Student: The target is the DUF302 domain-containing protein from Poseidonibacter lekithochrous.

Target sequence: MKYSTKSKKSVQEVVDSIVRNSKKRDFGVMNICDVHNMLHSKGASFTGDCQVLDISNPHHVLNLLSTSMDMSMILPSKVFIHSENGETVISMIKAKQFYRKFTDKLDNVADEVEKEMIAIIDSSK

Starting binder: NEEKEKELKEKKEMKKQLEDALKALKDMQKQVEDMILEVAKEGGDDKKSKKKFIKLMEIYIILEMLIILVINQLKIVEKKIEELENS

Folding the sequences together gives this model.
């Protein structure tokens, strides 16, 4: 379902570490949603630290193109980072369950991406 | 041609199922977004409000992932329909 772990680093320190460690593994952080800023722009007074990262590896995208005609299965990894009780919680929704609703041909790619993403998260905590 | 017509019918039915799913997912995501905004506007720092906010954010993310998948499947199905109609 999801991978979750905790860090004593701040939310921003974890985000910065994930960006650096993603790059080391040829993953790119394609988007960062600062939820505080987004909610404030909609008139909400939100005081928590909360960010959502979209992370992908172009080599995995190219592998999907070369091994499958079905481009629909390209999902960015979504990492949710928020403060809780003075600690930072890092969580990732596992994508394999979503791919399997349409195909099992992507099991190996999904497993590889998940393994690499867990390594990125573990090295950033 | 009979095989082609059967495939076209199947793809058009798949397209409709995907369109219905997309509408339902987008409607659900909008409802969750409104719930997130409501929780954030009420601004409680209590543990219960923060837990609700985090759960709603997780649901929002899951819905976004599902929406991306359905949009991508629609693109593939629409392309196949176009190929079958133009061949």
């Amino acid at each position: 379902m999801k991978y979750s772990t905790k860090s004593k680093k701040s939310v921003q320190e974890v985000v910065d570490s994930i960006v650096r460690n993603s790059k080391k593994r040829d993953f790119g952080v394609m988007n960062i949603c600062d939820v505080h800023n987004m909610l404030h722009s909609k008139g909400a007074s939100f005081t928590g630290d909360c960010q959502v990262l979209d992370i992908s590896n172009p080599h995995h995208v190219l592998n999907l193109l070369s091994t499958s005609m079905d481009m629909s299965m390209i999902l960015p990894s979504k990492v949710f980072i928020h403060s809780e009780n003075g600690e930072t919680v890092i969580s990732m929704i596992k994508a394999k369950q979503f791919y399997r609703k349409f195909t099992d041909k992507l099991d190996n790619v999904a497993d590889e991406v998940e393994k690499e993403m867990i390594a990125i998260i573990d090295s950033s905590k | 041609n009979e095989e082609k017509e059967k495939e076209l019918k199947e793809k058009k039915e798949m397209k409709k199922q995907l369109e219905d799913a997309l509408k339902a997912l987008k409607d659900m995501q909008k409802q969750v977004e409104d719930m997130i905004l409501e929780v954030a506007k009420e601004g409680g720092d209590d543990k219960k409000s923060k837990k609700k906010f985090i759960k709603l954010m997780e649901i929002y993310i899951i819905l976004e992932m599902l929406i991306i998948l359905v949009i991508n499947q629609l693109k593939i199905v629409e392309k196949k329909i176009e190929e079958l109609e133009n061949s």

Every structure and binding outcome here is a computed prediction, and nothing has been measured. What does A40G+E64G do to the binder?

Tutor: Predicted binding is sharply reduced, and the variant has no reliable placement on the target. In the starting binder, Ala40 on the first helix rests against the target's Phe46, and Glu64 on the second forms a salt bridge with the target's Lys78. Glycine removes both side chains and tends to loosen helices, but we can't tell which swap matters more.

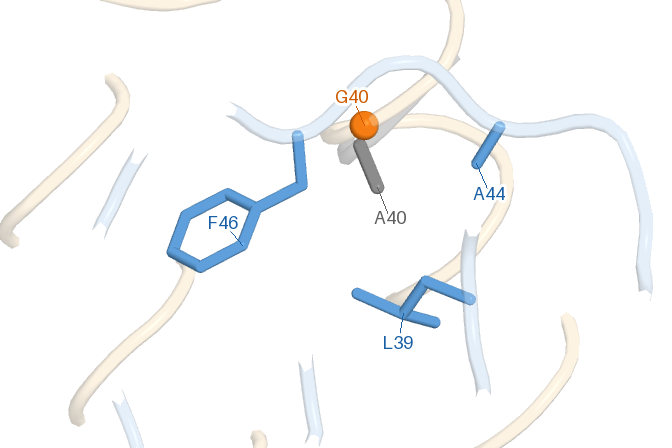
A40G near target Leu39, Ala44 and Phe46, with the old side chain in gray, the new in orange and target residues in blue. Throughout, dashed lines are the polar contacts of just the one model drawn; the text counts only contacts that most of the models share.

Student: What about I36A, on the first helix?

Tutor: Computed binding goes down a long way, again without a dependable pose. Ile36 only grazes the target's Leu39, so its contacts don't explain so large an effect. It may help hold the binder's helices together.

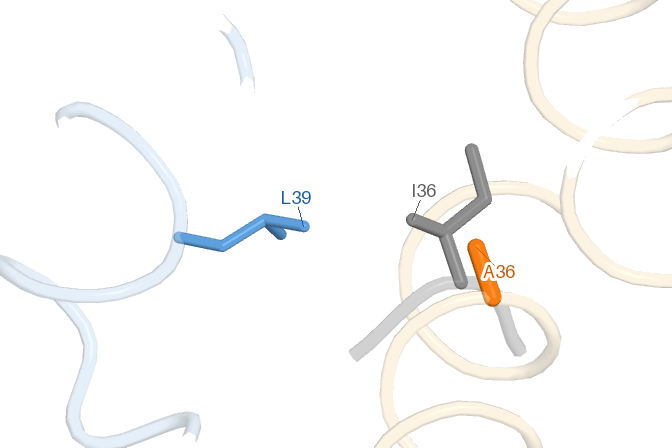
I36A overlaid on the starting pose, beside target Leu39.

Student: And D45N+Q73V?

Tutor: Predicted binding is much stronger. In the binder's loop, Asn45 keeps the hydrogen bond that Asp45 makes to the target's Thr47 and also nestles against it. On the second helix, Gln73 touches the target's Phe102, while Val73 reaches both Phe102 and Met73, greasy neighbors that plausibly suit a nonpolar side chain. The binder's Leu18 also meets Phe102, and its Ile76 shifts from the target's Asp70 to Met69. Neither swap can take the credit alone. This variant becomes the parent sequence.

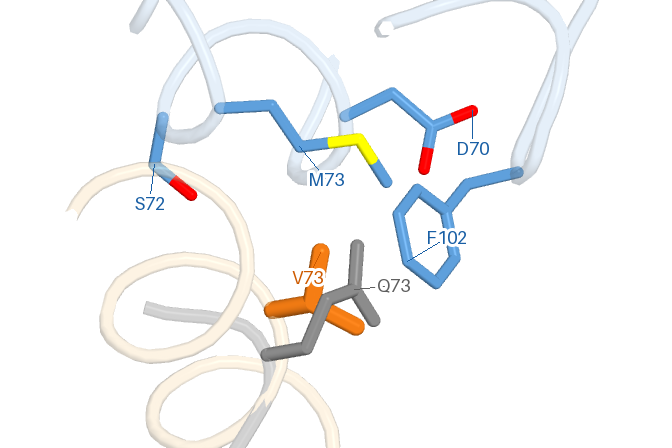
Q73V with target Asp70, Ser72, Met73 and Phe102.

Student: How does E33F fare?

Tutor: It is expected to help. Glu33, on the first helix, forms a salt bridge with the target's Lys42. Phe33 gives that up to lie against Lys42 and the target's Met38, and the binder's Ile36 settles onto the target's Leu39. A ring covering methionine and the hydrocarbon stem of lysine seems worth more than the charge pair. The parent sequence now carries E33F, D45N and Q73V.

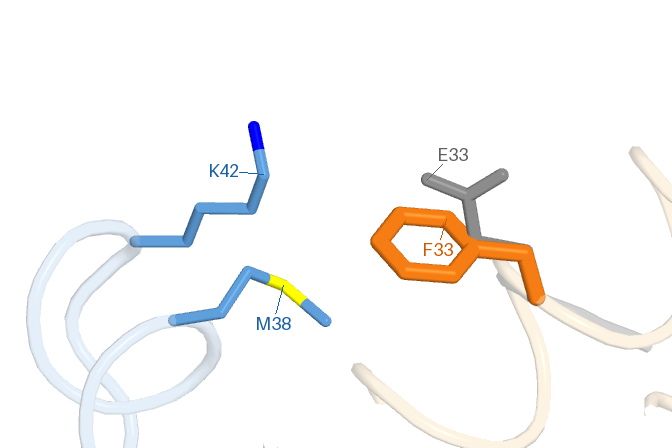
E33F beside target Met38 and Lys42.

Student: What happens with F53W+N72D, both on the second helix?

Tutor: Predicted binding is far weaker. Phe53 sits among the target's Leu39, Phe46 and Cys50. Trp53 keeps those and adds Val35, but the binder's Ile54 loses the target's Phe80. Meanwhile, Asn72 hydrogen-bonds to the backbone of the target's Ser72, whereas Asp72 loses that bond and leans on the target's Met73. Crowding by the larger ring, the missing bond or both could be responsible.

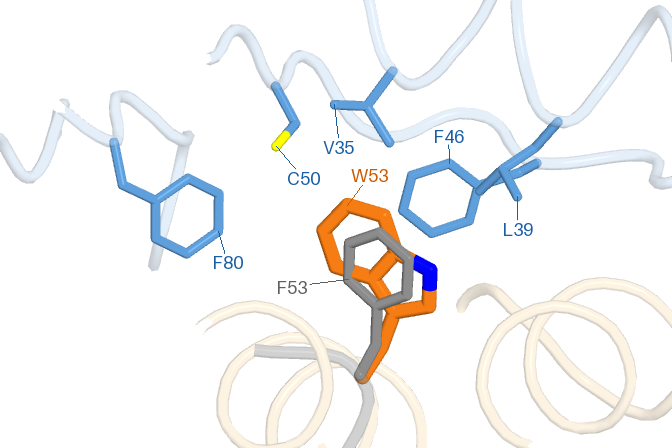
F53W among target Val35, Leu39, Phe46, Cys50 and Phe80.

Student: What does N72V do by itself?

Tutor: It is expected to hurt badly. Valine cannot make asparagine's side-chain hydrogen bond to the target's Ser72, and instead touches Asp70, Met71 and Met73. The binder's Ile68 and Lys75 find new partners, but its Met65 and Ile68 both leave the target's Leu75, and Met65 also leaves Lys78. The bond may be what keeps this stretch of helix aligned with the target.

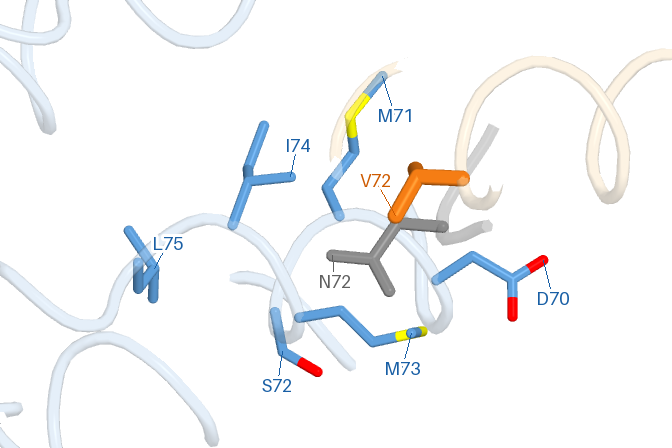
N72V beside target Asp70, Met71, Ser72, Met73, Ile74 and Leu75.

Student: And L66Q, in the middle of that helix?

Tutor: Predicted binding is essentially unchanged. Leu66 lies against the target's Phe98, and Gln66 does too. Glutamine's methylene groups may supply enough contact despite its polar tip. The parent sequence keeps leucine.

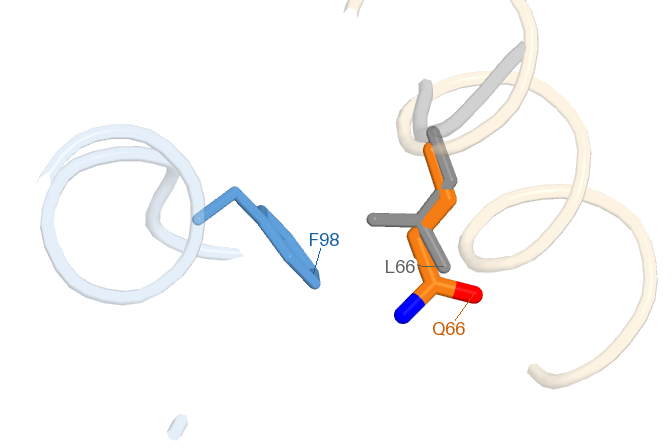
L66Q next to target Phe98.

Student: Further along, what about I76K?

Tutor: Computed binding goes down. In the parent sequence, Ile76 touches the target's Met69 and Met73. Lys76 keeps Met69 but exchanges Met73 for Ser72, and gains no salt bridge. A branched hydrophobic side chain probably suits these methionines better than a flexible, charged one.

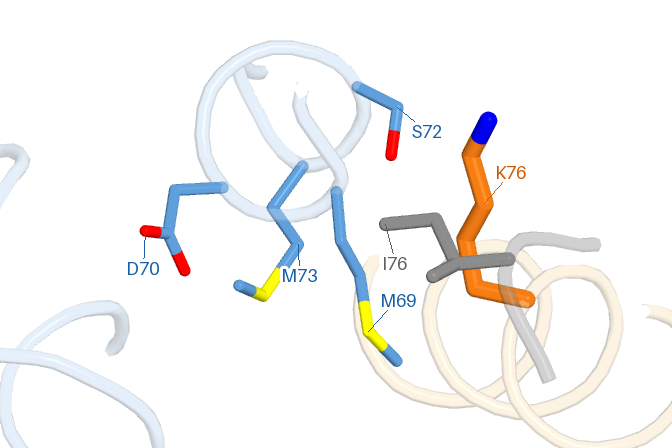
I76K with target Met69, Asp70, Ser72 and Met73.

Student: What is the result of E58L?

Tutor: Predicted binding is greatly reduced, and no convincing complex emerges. Glu58, on the second helix, rests on the target's Phe80 and forms a salt bridge with its Lys2. Leucine could suit the ring but cannot pair with the lysine, so the parent sequence may depend on that bridge as an anchor.

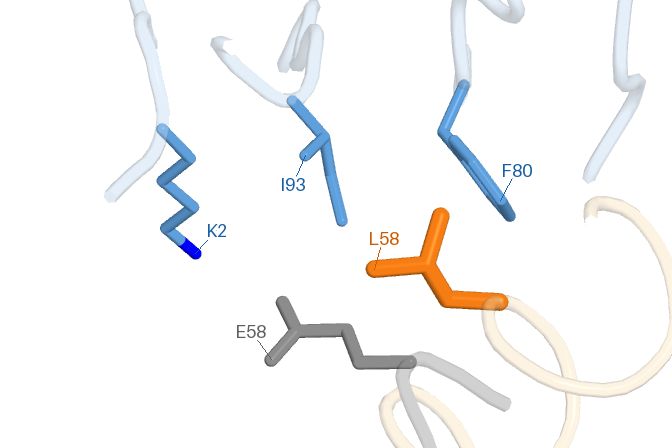
E58L near target Lys2, Phe80 and Ile93.

Student: How about N72A?

Tutor: Here predicted binding is much weaker. Ala72 touches the target's Met71 and Met73 but has no bond to Ser72. The binder's Ile68 and Leu69 move toward the target's Ile74, while Met65 and Ile68 again lose the target's Leu75. Since a small side chain fares as poorly as valine, bulk is an unlikely cause. Alanine, valine and aspartate all lack the amide that can donate a hydrogen bond to the target's backbone.

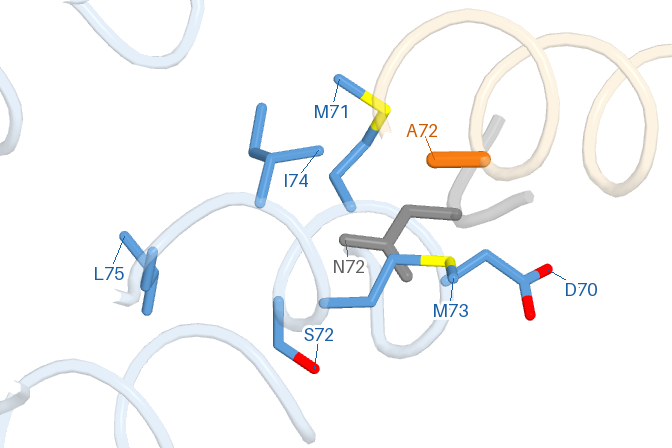
N72A beside target Asp70, Met71, Ser72, Met73, Ile74 and Leu75.

Student: What does V73F change?

Tutor: Computed binding stays about level. Phe73 contacts the target's Met73 and Phe102 just as Val73 does, and the binder's Val70 now reaches Phe102 too. There appears to be room for a ring without much reward for it, and valine stays.

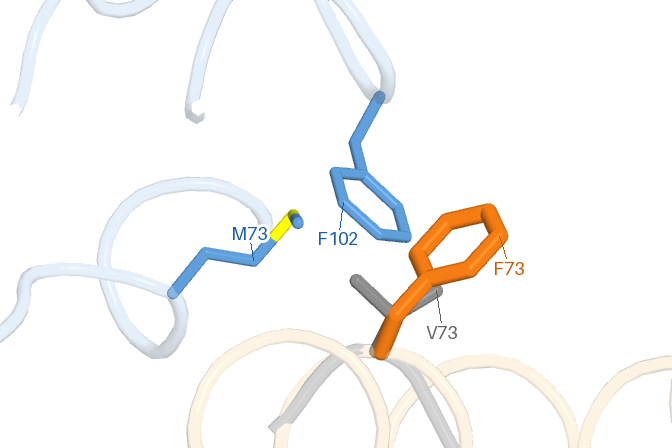
V73F with target Met73 and Phe102.

Student: And the combination K50Y+E58L?

Tutor: Predicted binding is roughly unchanged from the parent sequence. Lys50, early in the second helix, has no lasting target contact. Tyr50 lies against the target's Phe46 and Ser83 and hydrogen-bonds to Ser83, including its backbone. Leu58 keeps the target's Phe80 but loses the bridge to Lys2. Given the large drop with E58L alone, tyrosine seems to compensate by providing another anchor. With no net gain, neither swap is kept.

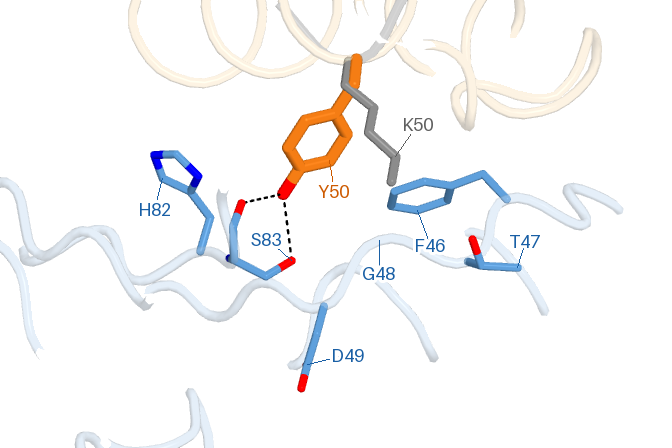
K50Y near target Phe46, Thr47, Gly48, Asp49, His82 and Ser83.

Student: What about E58L+L66Q?

Tutor: Computed binding falls steeply, and the binder finds no trustworthy pose. The swaps remove Glu58's bridge to the target's Lys2 and replace the leucine touching its Phe98. Because L66Q alone is tolerated and E58L alone causes a similar drop, the loss of Glu58 is the likelier cause.

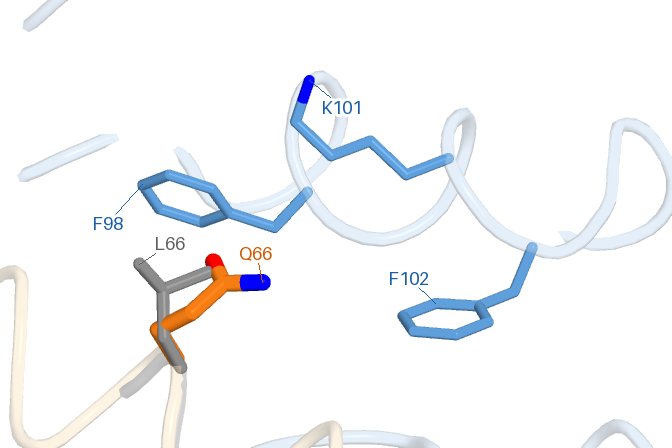
L66Q overlaid on the parent sequence's pose, near target Phe98, Lys101 and Phe102.

Student: How does K47S do?

Tutor: It makes no real difference to predicted binding. At the start of the second helix, neither Lys47 nor Ser47 engages the target consistently, so there is apparently little to gain or lose. Lysine remains.

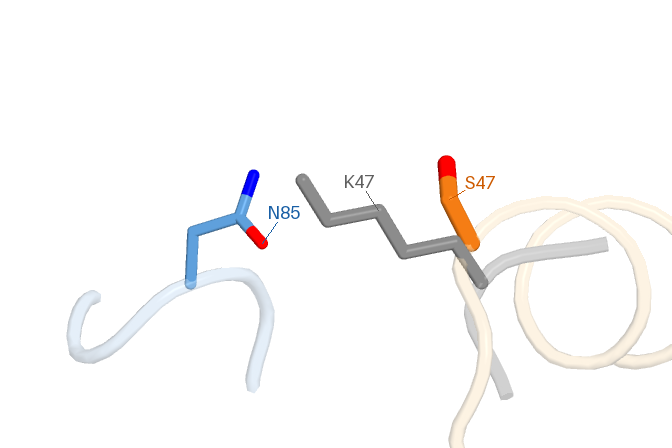
K47S with target Asn85.

Student: Back on the first helix, what about A40Q?

Tutor: That swap is expected to hurt. In the parent sequence, the backbone of Ala40 hydrogen-bonds to the backbone of the target's Ser45. Gln40 loses this bond and touches the target's Phe46. Although the binder's Phe33 gains the target's Leu39, its Lys41 loses Gly43 and its Asn45 lets go of Thr47. The longer side chain may push the binder away from this target loop.

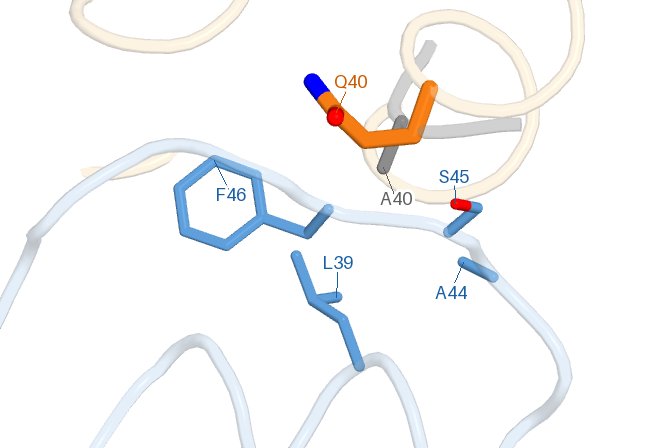
A40Q near target Leu39, Ala44, Ser45 and Phe46.

Student: What does K50Y+I62A give?

Tutor: Predicted binding is about the same. Unlike lysine, Tyr50 again meets the target's Phe46 and hydrogen-bonds to its Ser83. Ile62, on the second helix, sits snugly against the target's Ile93 and Phe98, which Ala62 only brushes. A gain may be offsetting a loss, but neither swap appears alone, so both could simply be neutral. The parent sequence stays as it is.

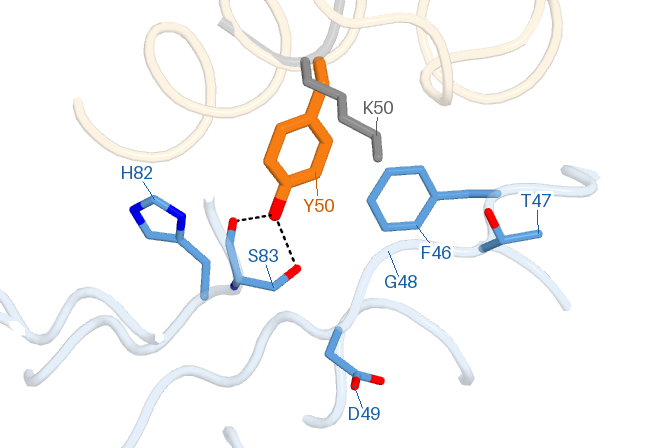
K50Y with target Phe46, Thr47, Gly48, Asp49, His82 and Ser83.

Student: And I54L?

Tutor: Computed binding holds steady. Leu54 touches the target's Phe80 and His82 as Ile54 does, while the binder's Glu58 shifts its packing from Phe80 to the target's Ile93. This second-helix position seems to accept either hydrophobic shape, and isoleucine is retained.

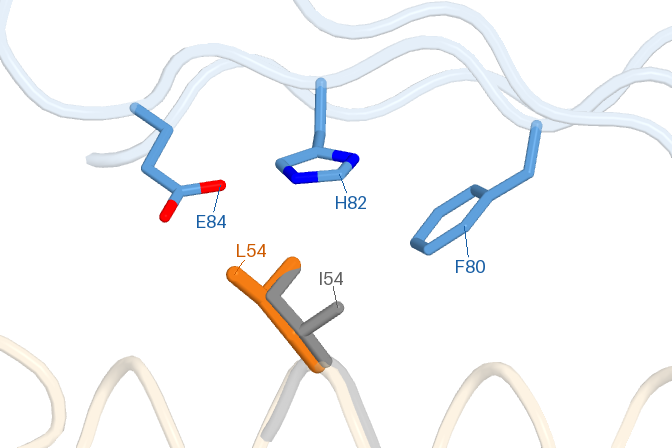
I54L beside target Phe80, His82 and Glu84.

Student: Which design comes out best overall?

Tutor: The one carrying E33F+D45N+Q73V. Its predicted binding is far stronger than the starting binder's, and its interface is modelled with confidence.

Final binder: NEEKEKELKEKKEMKKQLEDALKALKDMQKQVFDMILEVAKEGGNDKKSKKKFIKLMEIYIILEMLIILVINVLKIVEKKIEELENS

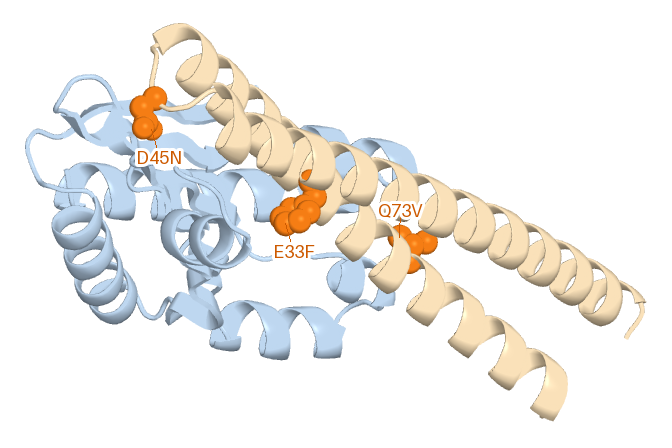
The whole final complex, with the target in pale blue, the binder in pale orange and side chains that differ from the start as orange spheres.

Student: So what does this target want from a binder?

Tutor: The predictions favor a long hydrophobic face held in place by polar anchors. On the binder's second helix, Phe53, Ile54, Met57, Ile61, Met65, Ile68 and Leu69 cover a target surface that includes Phe46, Phe80, Leu75 and Phe98, though most of these binder positions are not varied alone. Binder position 73 takes a small or large nonpolar side chain, and 76 prefers isoleucine to lysine beside the target's methionines.

For anchors, the predictions favor the binder's Asn72 against the backbone of the target's Ser72, and its Glu58 paired with the target's Lys2. Tyrosine at binder position 50 can apparently make up for losing that pair. The binder's Glu64 bridges to the target's Lys78 and its Asn45 bonds to Thr47, although their separate contributions are unknown. On the first helix, the favored residues are an aromatic Phe33 over the target's Met38 and Lys42, a bulky Ile36, and a compact Ala40 beside the target's loop.

Binder positions 47, 54 and 66 tolerate the single swaps tried. The predictions argue against removing the amide at 72, dropping Glu58 without another anchor, trimming Ile36, lengthening Ala40, putting lysine at 76, or placing glycines at 40 and 64 together.